Mutating an antibody against a YdhG-like domain-containing protein

The target is a YdhG-like domain-containing protein: MKKPTSNTGKAQPKDAKGKATSSQLIDAKIKTLGDWRGEMLSRIRGLIKEADPDVVEEVKWRKPSNPVGVPVWEHDGIICTGETYKAVVKLTFASGASLQDPAHLFNSSLEGSTRRAIDIPQGGKIDERAFKALIRAAVALNTSAAAARSVRPRKKPKSA

The starting antibody Fv, with its heavy chain (HC) and light chain (LC) each numbered sequentially: VH: EVQLVQSGAEVKKPGSSVKVSCKASGYRFSVYYLSWVRQAPGQGLEWMGVILPNMGYTNYAQKFQGRVTITADESTSTAYMELSSLRSEDTAVYYCARSNDDDYFVLAYWGQGTLVTVSS VL: NFMLTQPHSVSESPGKTVTISCTRSSGDIGDDSVQWYQQRPGSAPTTVIYEDSKRPSGVPDRFSGSIDSSSNSASLTISGLKTEDEADYYCQSLDDDPFVAVFGGGTKLTVL

Co-folded model of the target and the binder:
Amino acid sequence: MKKPTSNTGKAQPKDAKGKATSSQLIDAKIKTLGDWRGEMLSRIRGLIKEADPDVVEEVKWRKPSNPVGVPVWEHDGIICTGETYKAVVKLTFASGASLQDPAHLFNSSLEGSTRRAIDIPQGGKIDERAFKALIRAAVALNTSAAAARSVRPRKKPKSA
Amino acid sequence: EVQLVQSGAEVKKPGSSVKVSCKASGYRFSVYYLSWVRQAPGQGLEWMGVILPNMGYTNYAQKFQGRVTITADESTSTAYMELSSLRSEDTAVYYCARSNDDDYFVLAYWGQGTLVTVSS
Amino acid sequence: NFMLTQPHSVSESPGKTVTISCTRSSGDIGDDSVQWYQQRPGSAPTTVIYEDSKRPSGVPDRFSGSIDSSSNSASLTISGLKTEDEADYYCQSLDDDPFVAVFGGGTKLTVL
Repeated sequence: MKKPTSNTGKAQPKDAKGKATSSQLIDAKIKTLGDWRGEMLSRIRGLIKEADPDVVEEVKWRKPSNPVGVPVWEHDGIICTGETYKAVVKLTFASGASLQDPAHLFNSSLEGSTRRAIDIPQGGKIDERAFKALIRAAVALNTSAAAARSVRPRKKPKSA
Repeated sequence: EVQLVQSGAEVKKPGSSVKVSCKASGYRFSVYYLSWVRQAPGQGLEWMGVILPNMGYTNYAQKFQGRVTITADESTSTAYMELSSLRSEDTAVYYCARSNDDDYFVLAYWGQGTLVTVSS
Repeated sequence: NFMLTQPHSVSESPGKTVTISCTRSSGDIGDDSVQWYQQRPGSAPTTVIYEDSKRPSGVPDRFSGSIDSSSNSASLTISGLKTEDEADYYCQSLDDDPFVAVFGGGTKLTVL
């Protein structure tokens, strides 16, 4: 598990703007994997969308060594990422240390200052209800932070 | 501090089974891999299998597939290794060992070991 | 489905340096992290090197680990040998498929 397993890049159908959407890139990654990791990533993706129907799918960190990049799910910031390694599917929550995790889903990066992760080995079972609750908690954390940033400074004050 | 405390030594007859316990403390039991490793007298270390409780995940070395069962009781933070159809060559010290969470499968903490003697 | 091969024994005098090799039979040694364990007689193993070359807290810096891709091997080097270093040493890595820990056969270090 020293580095993620990536597939070779594959061109995807273009949208009306002439380029593949992030969702189409994720579709292609799942199909090209063609193994248990693709199936798990597809199930996780479904759970994320069930928990947050407004979630935005992105693909980040595309580079010559990983042309298909890393799936990222966002709502007012990053919720989590989904990487595929030789032995696990890793879901990384960038602000995971700030989330309540009563079902103890986090099992990786447990001593990190900000990150937490869920490593799912082949045949591993994730508590789907708890996972969706964790996704909603991550969205709530992001939305709270975004609301705090959008509070306008008192520049033209008529404060009491 | 992380501690793994194993059950006491056992003497068993060929054809029987043994179940060794490993009680964990000092960390959240369900979210770390816990492996079982044995060592026959005068021999090297031999990995038997692993459990990750929060995922309901187990994996066994091919040599022991069908004879070993690793389970966990999260309410007591205790793992169990059961080895069936015992033979004299199963005489060994059995260790539980906890991995780190850093993606490298480092067996960072070890129990004190449990001697299982299989004699006819 | 690979093996890790270690010499059966090595010996060296106090104050000297010893190197214990760990050769991987197939696949690249660099693909999976290599750990080294020390086991004194009658005791459980303890980690002296992890992730190829890192030392746990409390392990002296005279213990070092390295990888040599050309020989497809890992090495544990112990400098400034002390009598308390007399122990069995095991390398360990992960199997490519399935997820399985693989141990070397072990090396008995004698400090003469």

Every structure and outcome here is a computed prediction, untested by experiment.

Q: Does HC Y57->L weaken the interaction between the antibody and the target?

A: Yes, the predicted interaction is much weaker. In the starting design, this CDR-H2 tyrosine rests against target P121 and Q122. With leucine, the antibody has no reliable placement on the target. Aromatic rings often sit well against proline, and a short, branched side chain probably cannot supply the same flat face.

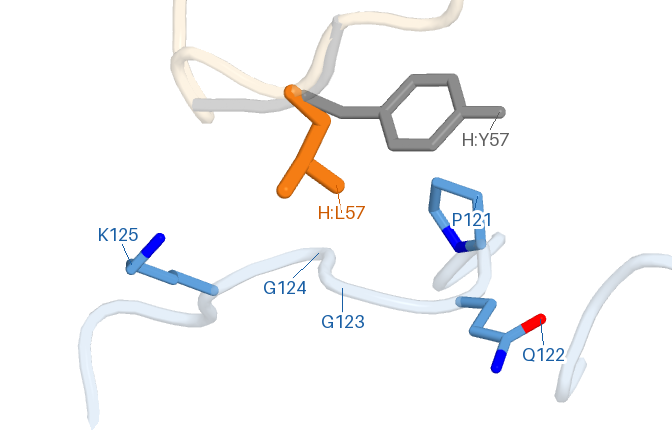
HC Y57->L laid onto the earlier pose near target P121 and Q122, with the old side chain in gray, the new one in orange and target residues in blue. Throughout, dashed lines are the polar contacts of just the one model drawn; some don't hold up in repeat predictions, and the text doesn't count them.

Q: What happens to affinity when HC D101->L is introduced?

A: Predicted affinity falls sharply. The aspartate, in CDR-H3, lies against target L110 and hydrogen-bonds to its backbone. A leucine side chain cannot make that bond, which may be why this variant yields no convincing complex.

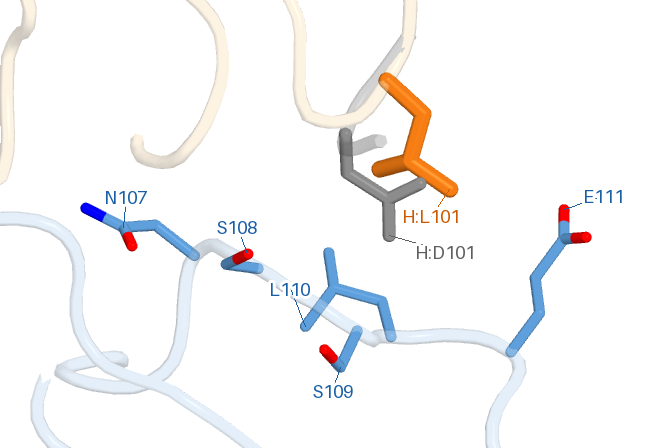
HC D101->L beside the target loop from N107 to E111.

Q: Is LC F99->Y expected to increase affinity?

A: No; a decrease is expected. The phenylalanine in CDR-L3 makes a nonpolar contact with target A87. Tyrosine adds a hydroxyl that may lack a partner there, though the variant's pose is too uncertain to confirm this. The starting design remains the running best.

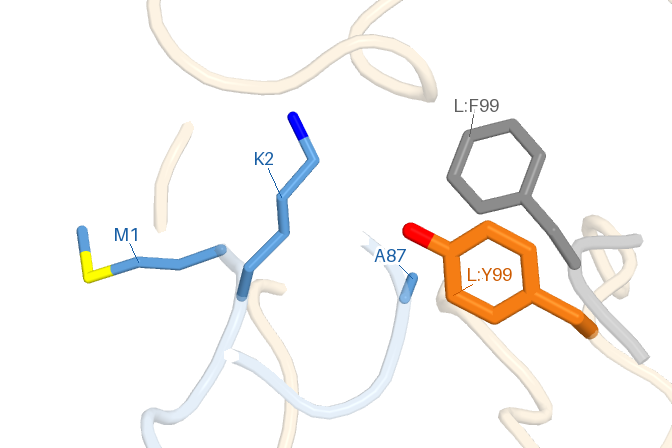
LC F99->Y with target A87, M1 and K2.

Q: Is binding lost with HC Y33->W and LC D96->S together?

A: No, predicted binding improves greatly, and the pair becomes part of the running best. In CDR-H1, HC Y33 only grazes target V88 and P121, whereas the larger tryptophan settles against P121. In CDR-L3, LC D96 gives up its salt bridge to target K86, which the serine merely brushes. HC N54 also gains a hydrogen bond to target N107. Better coverage of the proline is a plausible cause, but this step alone cannot divide the credit.

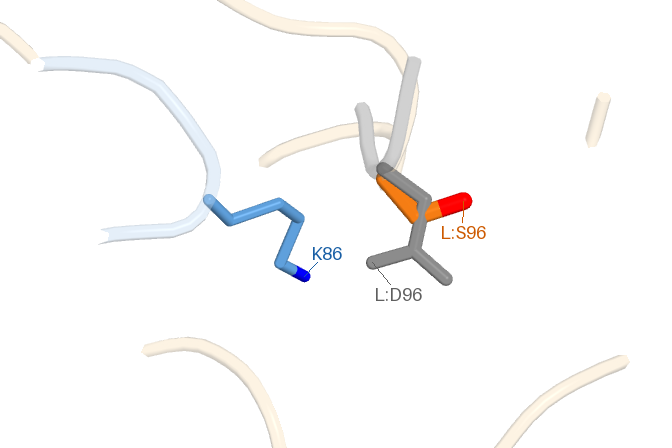
LC D96->S next to target K86.

Q: Do HC L52->I and LC D32->F weaken the interaction?

A: Yes, they weaken the modelled interaction severely. Beforehand, HC L52 in CDR-H2 touches target P121, and LC D32 in CDR-L1 forms a salt bridge with target K86. The mutations move a branch point beside the proline and remove the charge facing the lysine. No dependable pose emerges, and either change could be responsible.

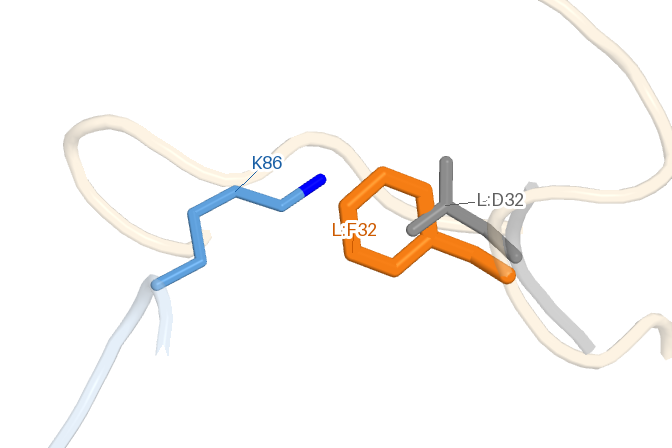
LC D32->F laid onto the earlier pose beside target K86.

Q: What happens to affinity with HC D103->G?

A: Predicted affinity rises, and the glycine is carried forward. Neither residue at this CDR-H3 position keeps a consistent contact with the target, so contacts do not explain the gain. One possibility is that it helps to remove a negative charge from the run of HC D101, D102 and D103.

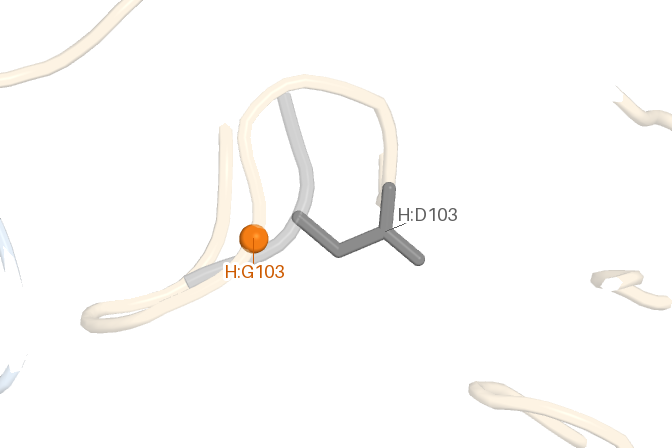
HC D103->G, with no target residue close enough to draw.

Q: Is HC M55->L expected to increase affinity?

A: No; a large decrease is expected. This CDR-H2 methionine nestles among target I120, P121 and G124, while its backbone hydrogen-bonds to the backbone of target K125. Leucine is also hydrophobic, yet the variant cannot be placed with confidence. The site seems to suit methionine's longer, unbranched shape.

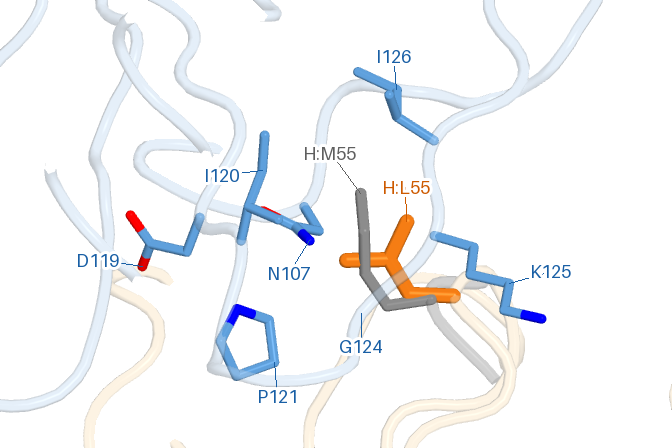
HC M55->L among target I120, P121, G124, K125 and I126.

Q: Is binding lost with HC W33->Y?

A: Yes, predicted binding declines steeply. The tryptophan's contact with target P121 dwindles to a light touch of tyrosine on V88 and P121. HC M55 also loses contact with target G124, and a regained hydrogen bond from HC D101 to the target L110 backbone does not compensate. Because LC S96 stays in place, this step shows that the tryptophan matters in its own right, probably through its broader ring.

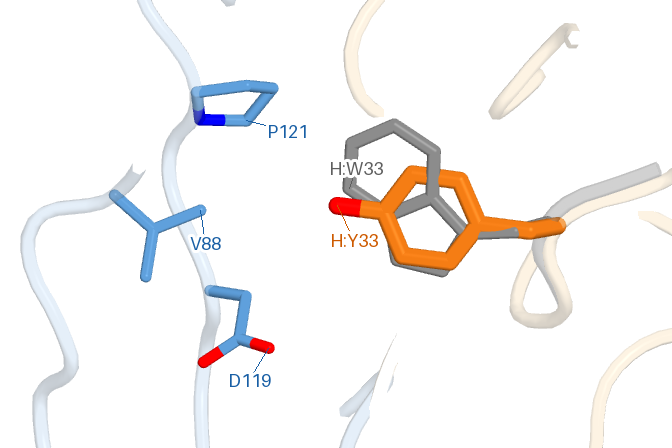
HC W33->Y facing target V88, D119 and P121.

Q: Does HC Y57->I weaken the interaction?

A: Yes, the computed interaction is far weaker. In the running best the tyrosine lies against target P121, while the isoleucine variant has no trustworthy pose. Like leucine, isoleucine appears to be a poor stand-in for the ring.

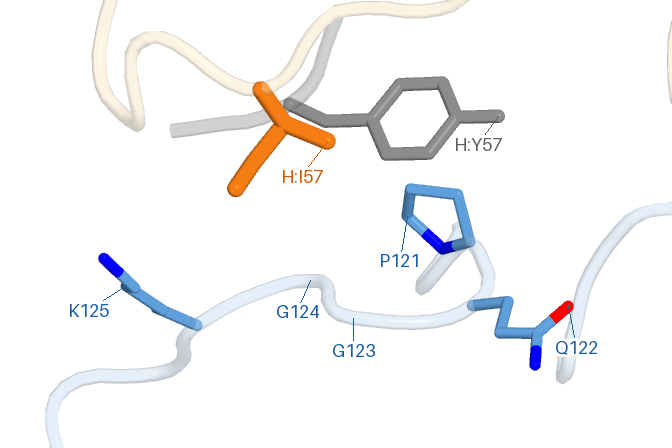
HC Y57->I laid onto the earlier pose along target P121 to K125.

Q: What happens to affinity when HC V31->I is introduced?

A: Predicted affinity drops a long way. The CDR-H1 valine fits among target H104, F106, N107 and L110, and isoleucine keeps all of these except F106. Elsewhere, HC N54 loses its hydrogen bonds to target N107 and the L105 backbone, and HC D101 loses its bond to the target E111 backbone. This suggests a space so snug that an extra carbon disturbs the neighboring loops.

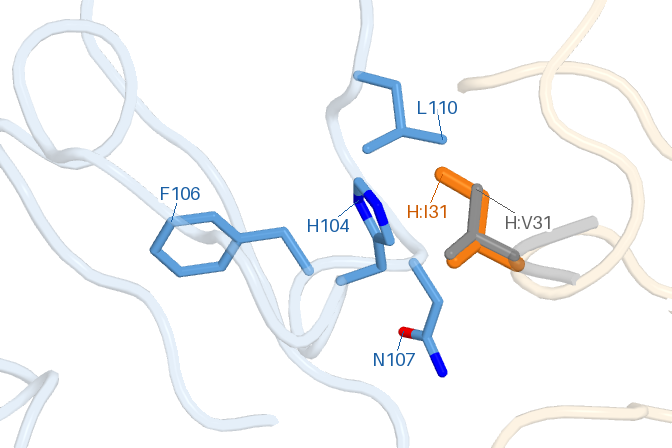
HC V31->I with target H104, F106, N107 and L110.

Q: Is HC V31->F expected to increase affinity?

A: No; a steep decrease is expected. Phenylalanine puts a whole ring where valine meets target H104, F106, N107 and L110, and the complex is no longer modelled with confidence. Crowding would account for both mutations at this position.

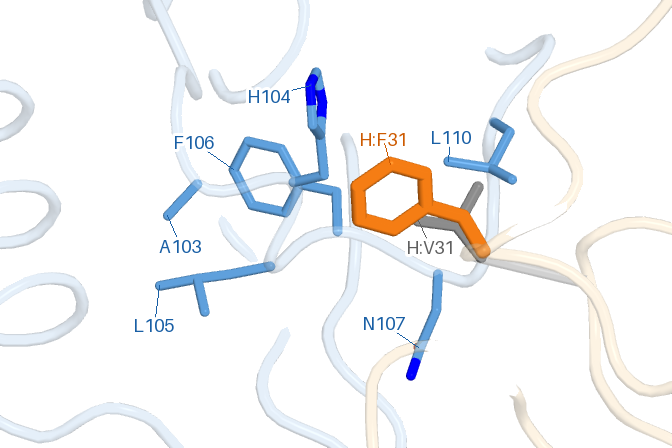
HC V31->F laid onto the earlier pose near target H104, F106, N107 and L110.

Q: Is binding lost with HC Y32->W and HC L52->Y together?

A: Yes, predicted binding declines heavily. In the running best, HC Y32 in CDR-H1 leans on target L110, and HC L52 skims target N107, D119 and P121. Both replacements are bulkier and may not fit, but without a reliable pose or separate variants, neither can be singled out.

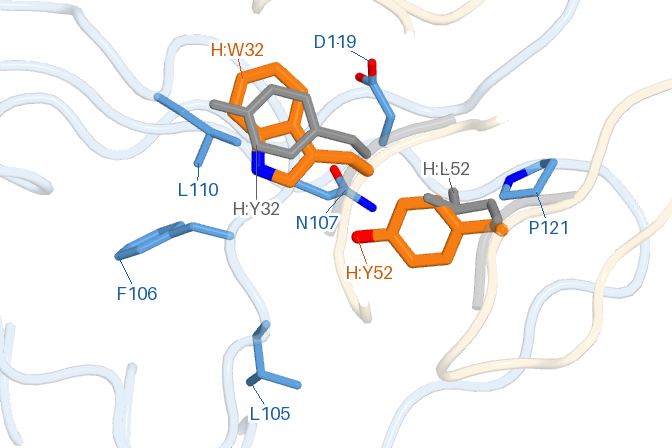
HC Y32->W and HC L52->Y laid onto the earlier pose near target N107, L110, D119 and P121.

Q: Does HC G103->N weaken the interaction?

A: No, the predicted interaction is essentially unaffected, and the running best keeps its glycine. Asparagine likewise makes no lasting target contact, although the backbone of neighboring HC D102 gains a hydrogen bond to target S108. Since asparagine resembles a neutral aspartate, the earlier gain here more likely comes from losing the charge than from glycine's flexibility.

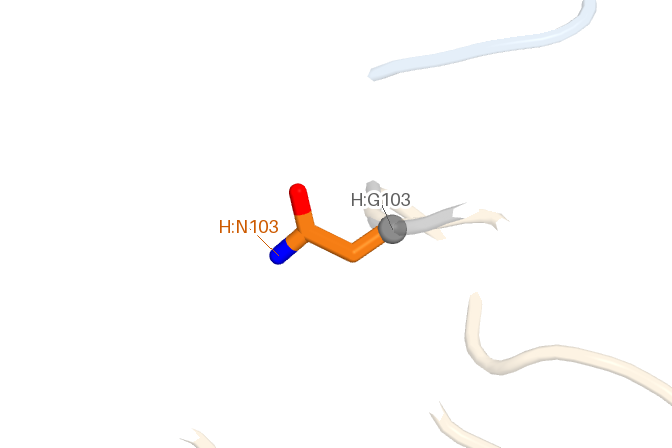
HC G103->N, with no target residue near enough to show.

Q: What happens to affinity when HC R28->Q and HC D101->W are introduced?

A: Predicted affinity falls. In CDR-H1, glutamine still touches target H104 but lacks arginine's hydrogen bond to it. HC D101 hydrogen-bonds with the backbones of target S109 and E111, whereas tryptophan only brushes S108 and S109. HC D102 also loses its hydrogen bonds to target S108 and S109.

The variant does remove a negative charge close to target E111, and LC F99 gains contact with target V88. The lost hydrogen bonds seem to outweigh these benefits, though each mutation's share is unknown.

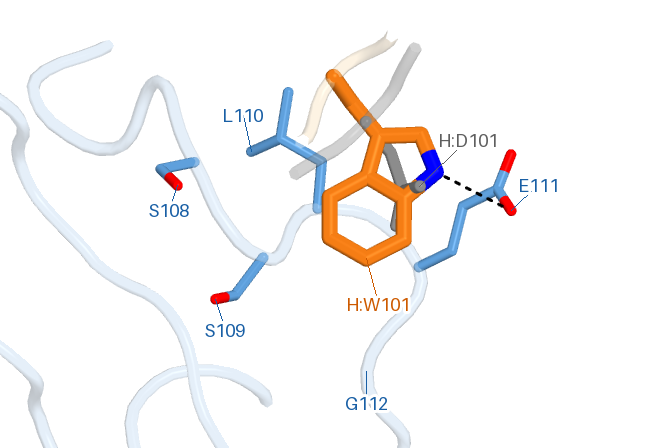
HC D101->W beside the target loop from S108 to G112.

Q: Is HC Y57->M expected to increase affinity?

A: No; a decrease is expected, though a smaller one than with leucine or isoleucine. Methionine preserves the contact with target P121. However, HC M55 parts from target G124, HC D101 loses its hydrogen bond to the target E111 backbone, and HC D102 loses its bond to target S108. A flexible chain may mimic the ring only in part.

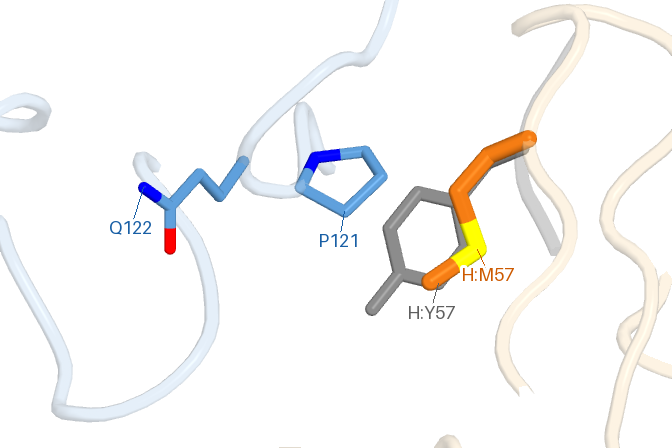
HC Y57->M with target P121 and Q122.

Q: Is binding lost with HC Y57->L, this time on the current running best?

A: Yes, predicted binding again declines sharply. The tyrosine's contact with target P121 gives way to an uncertain pose, as it does in the starting design. Having HC W33 on the same proline apparently does not make this ring dispensable.

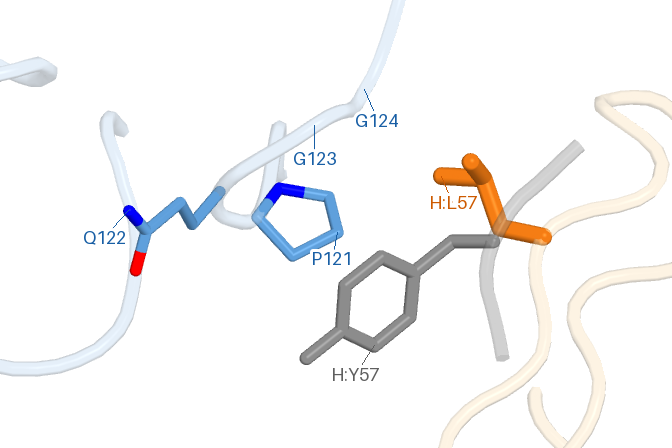
HC Y57->L near target P121, Q122, G123 and G124.

Q: Does HC N100->L weaken the interaction?

A: No, the modelled interaction tightens, and the leucine joins the running best. Neither side chain at this CDR-H3 position holds a steady contact with the target, but the contacts around it shift. HC D101 trades its backbone-to-backbone bond with target S109 for one made by its side chain, and now lies against S109 instead of E111. HC N54 gains packing against target N107, while LC D32 loses its salt bridge to target K86. The benefit is probably indirect, perhaps through the shape of the loop.

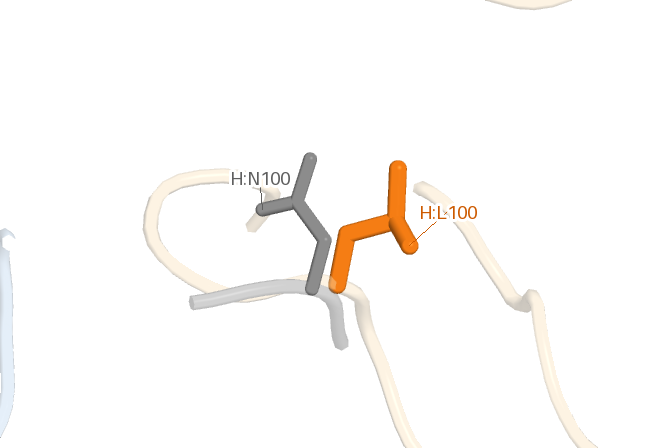
HC N100->L, with no target residue within drawing range.

The best design overall carries HC Y33->W, HC N100->L, HC D103->G and LC D96->S. Its interface is modelled with confidence, and it is predicted to bind far better than the start.

Its sequence is: VH: EVQLVQSGAEVKKPGSSVKVSCKASGYRFSVYWLSWVRQAPGQGLEWMGVILPNMGYTNYAQKFQGRVTITADESTSTAYMELSSLRSEDTAVYYCARSLDDGYFVLAYWGQGTLVTVSS VL: NFMLTQPHSVSESPGKTVTISCTRSSGDIGDDSVQWYQQRPGSAPTTVIYEDSKRPSGVPDRFSGSIDSSSNSASLTISGLKTEDEADYYCQSLDSDPFVAVFGGGTKLTVL

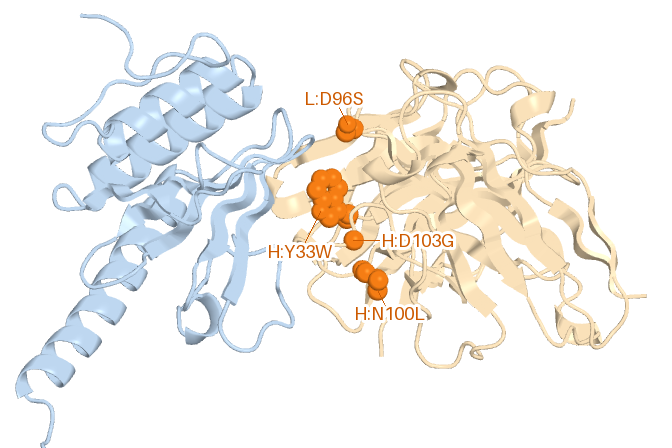
The whole final complex, with the target in pale blue, the antibody in pale orange and the side chains that differ from the start as orange spheres.

Against this target, the predictions favor broad hydrophobic cover around target P121. That means tryptophan at HC 33, tyrosine at HC 57 and an unbranched methionine at HC 55, with HC L52 alongside. Among target H104, F106, N107 and L110, they favor a small valine at HC 31. Around it, HC R28 hydrogen-bonds to target H104, HC Y32 rests on target L110, and HC N54 bonds to target N107 and the nearby backbone.

The target loop from S108 to E111 appears to want short polar partners, supplied by HC D101 and D102. In the final model, HC D102 also forms a salt bridge with target K90 and HC Y104 hydrogen-bonds to target D119, although no step mutates either antibody residue. Away from direct contact, the predictions prefer leucine at HC 100 and a neutral residue at HC 103. On the light chain, they prefer phenylalanine to tyrosine at LC 99, against target A87, and the best design does without salt bridges to target K86.

The changes they warn against most are branched aliphatic residues at HC 55 or HC 57, a smaller ring at HC 33, extra bulk at HC 31, and a hydrophobic replacement for HC D101.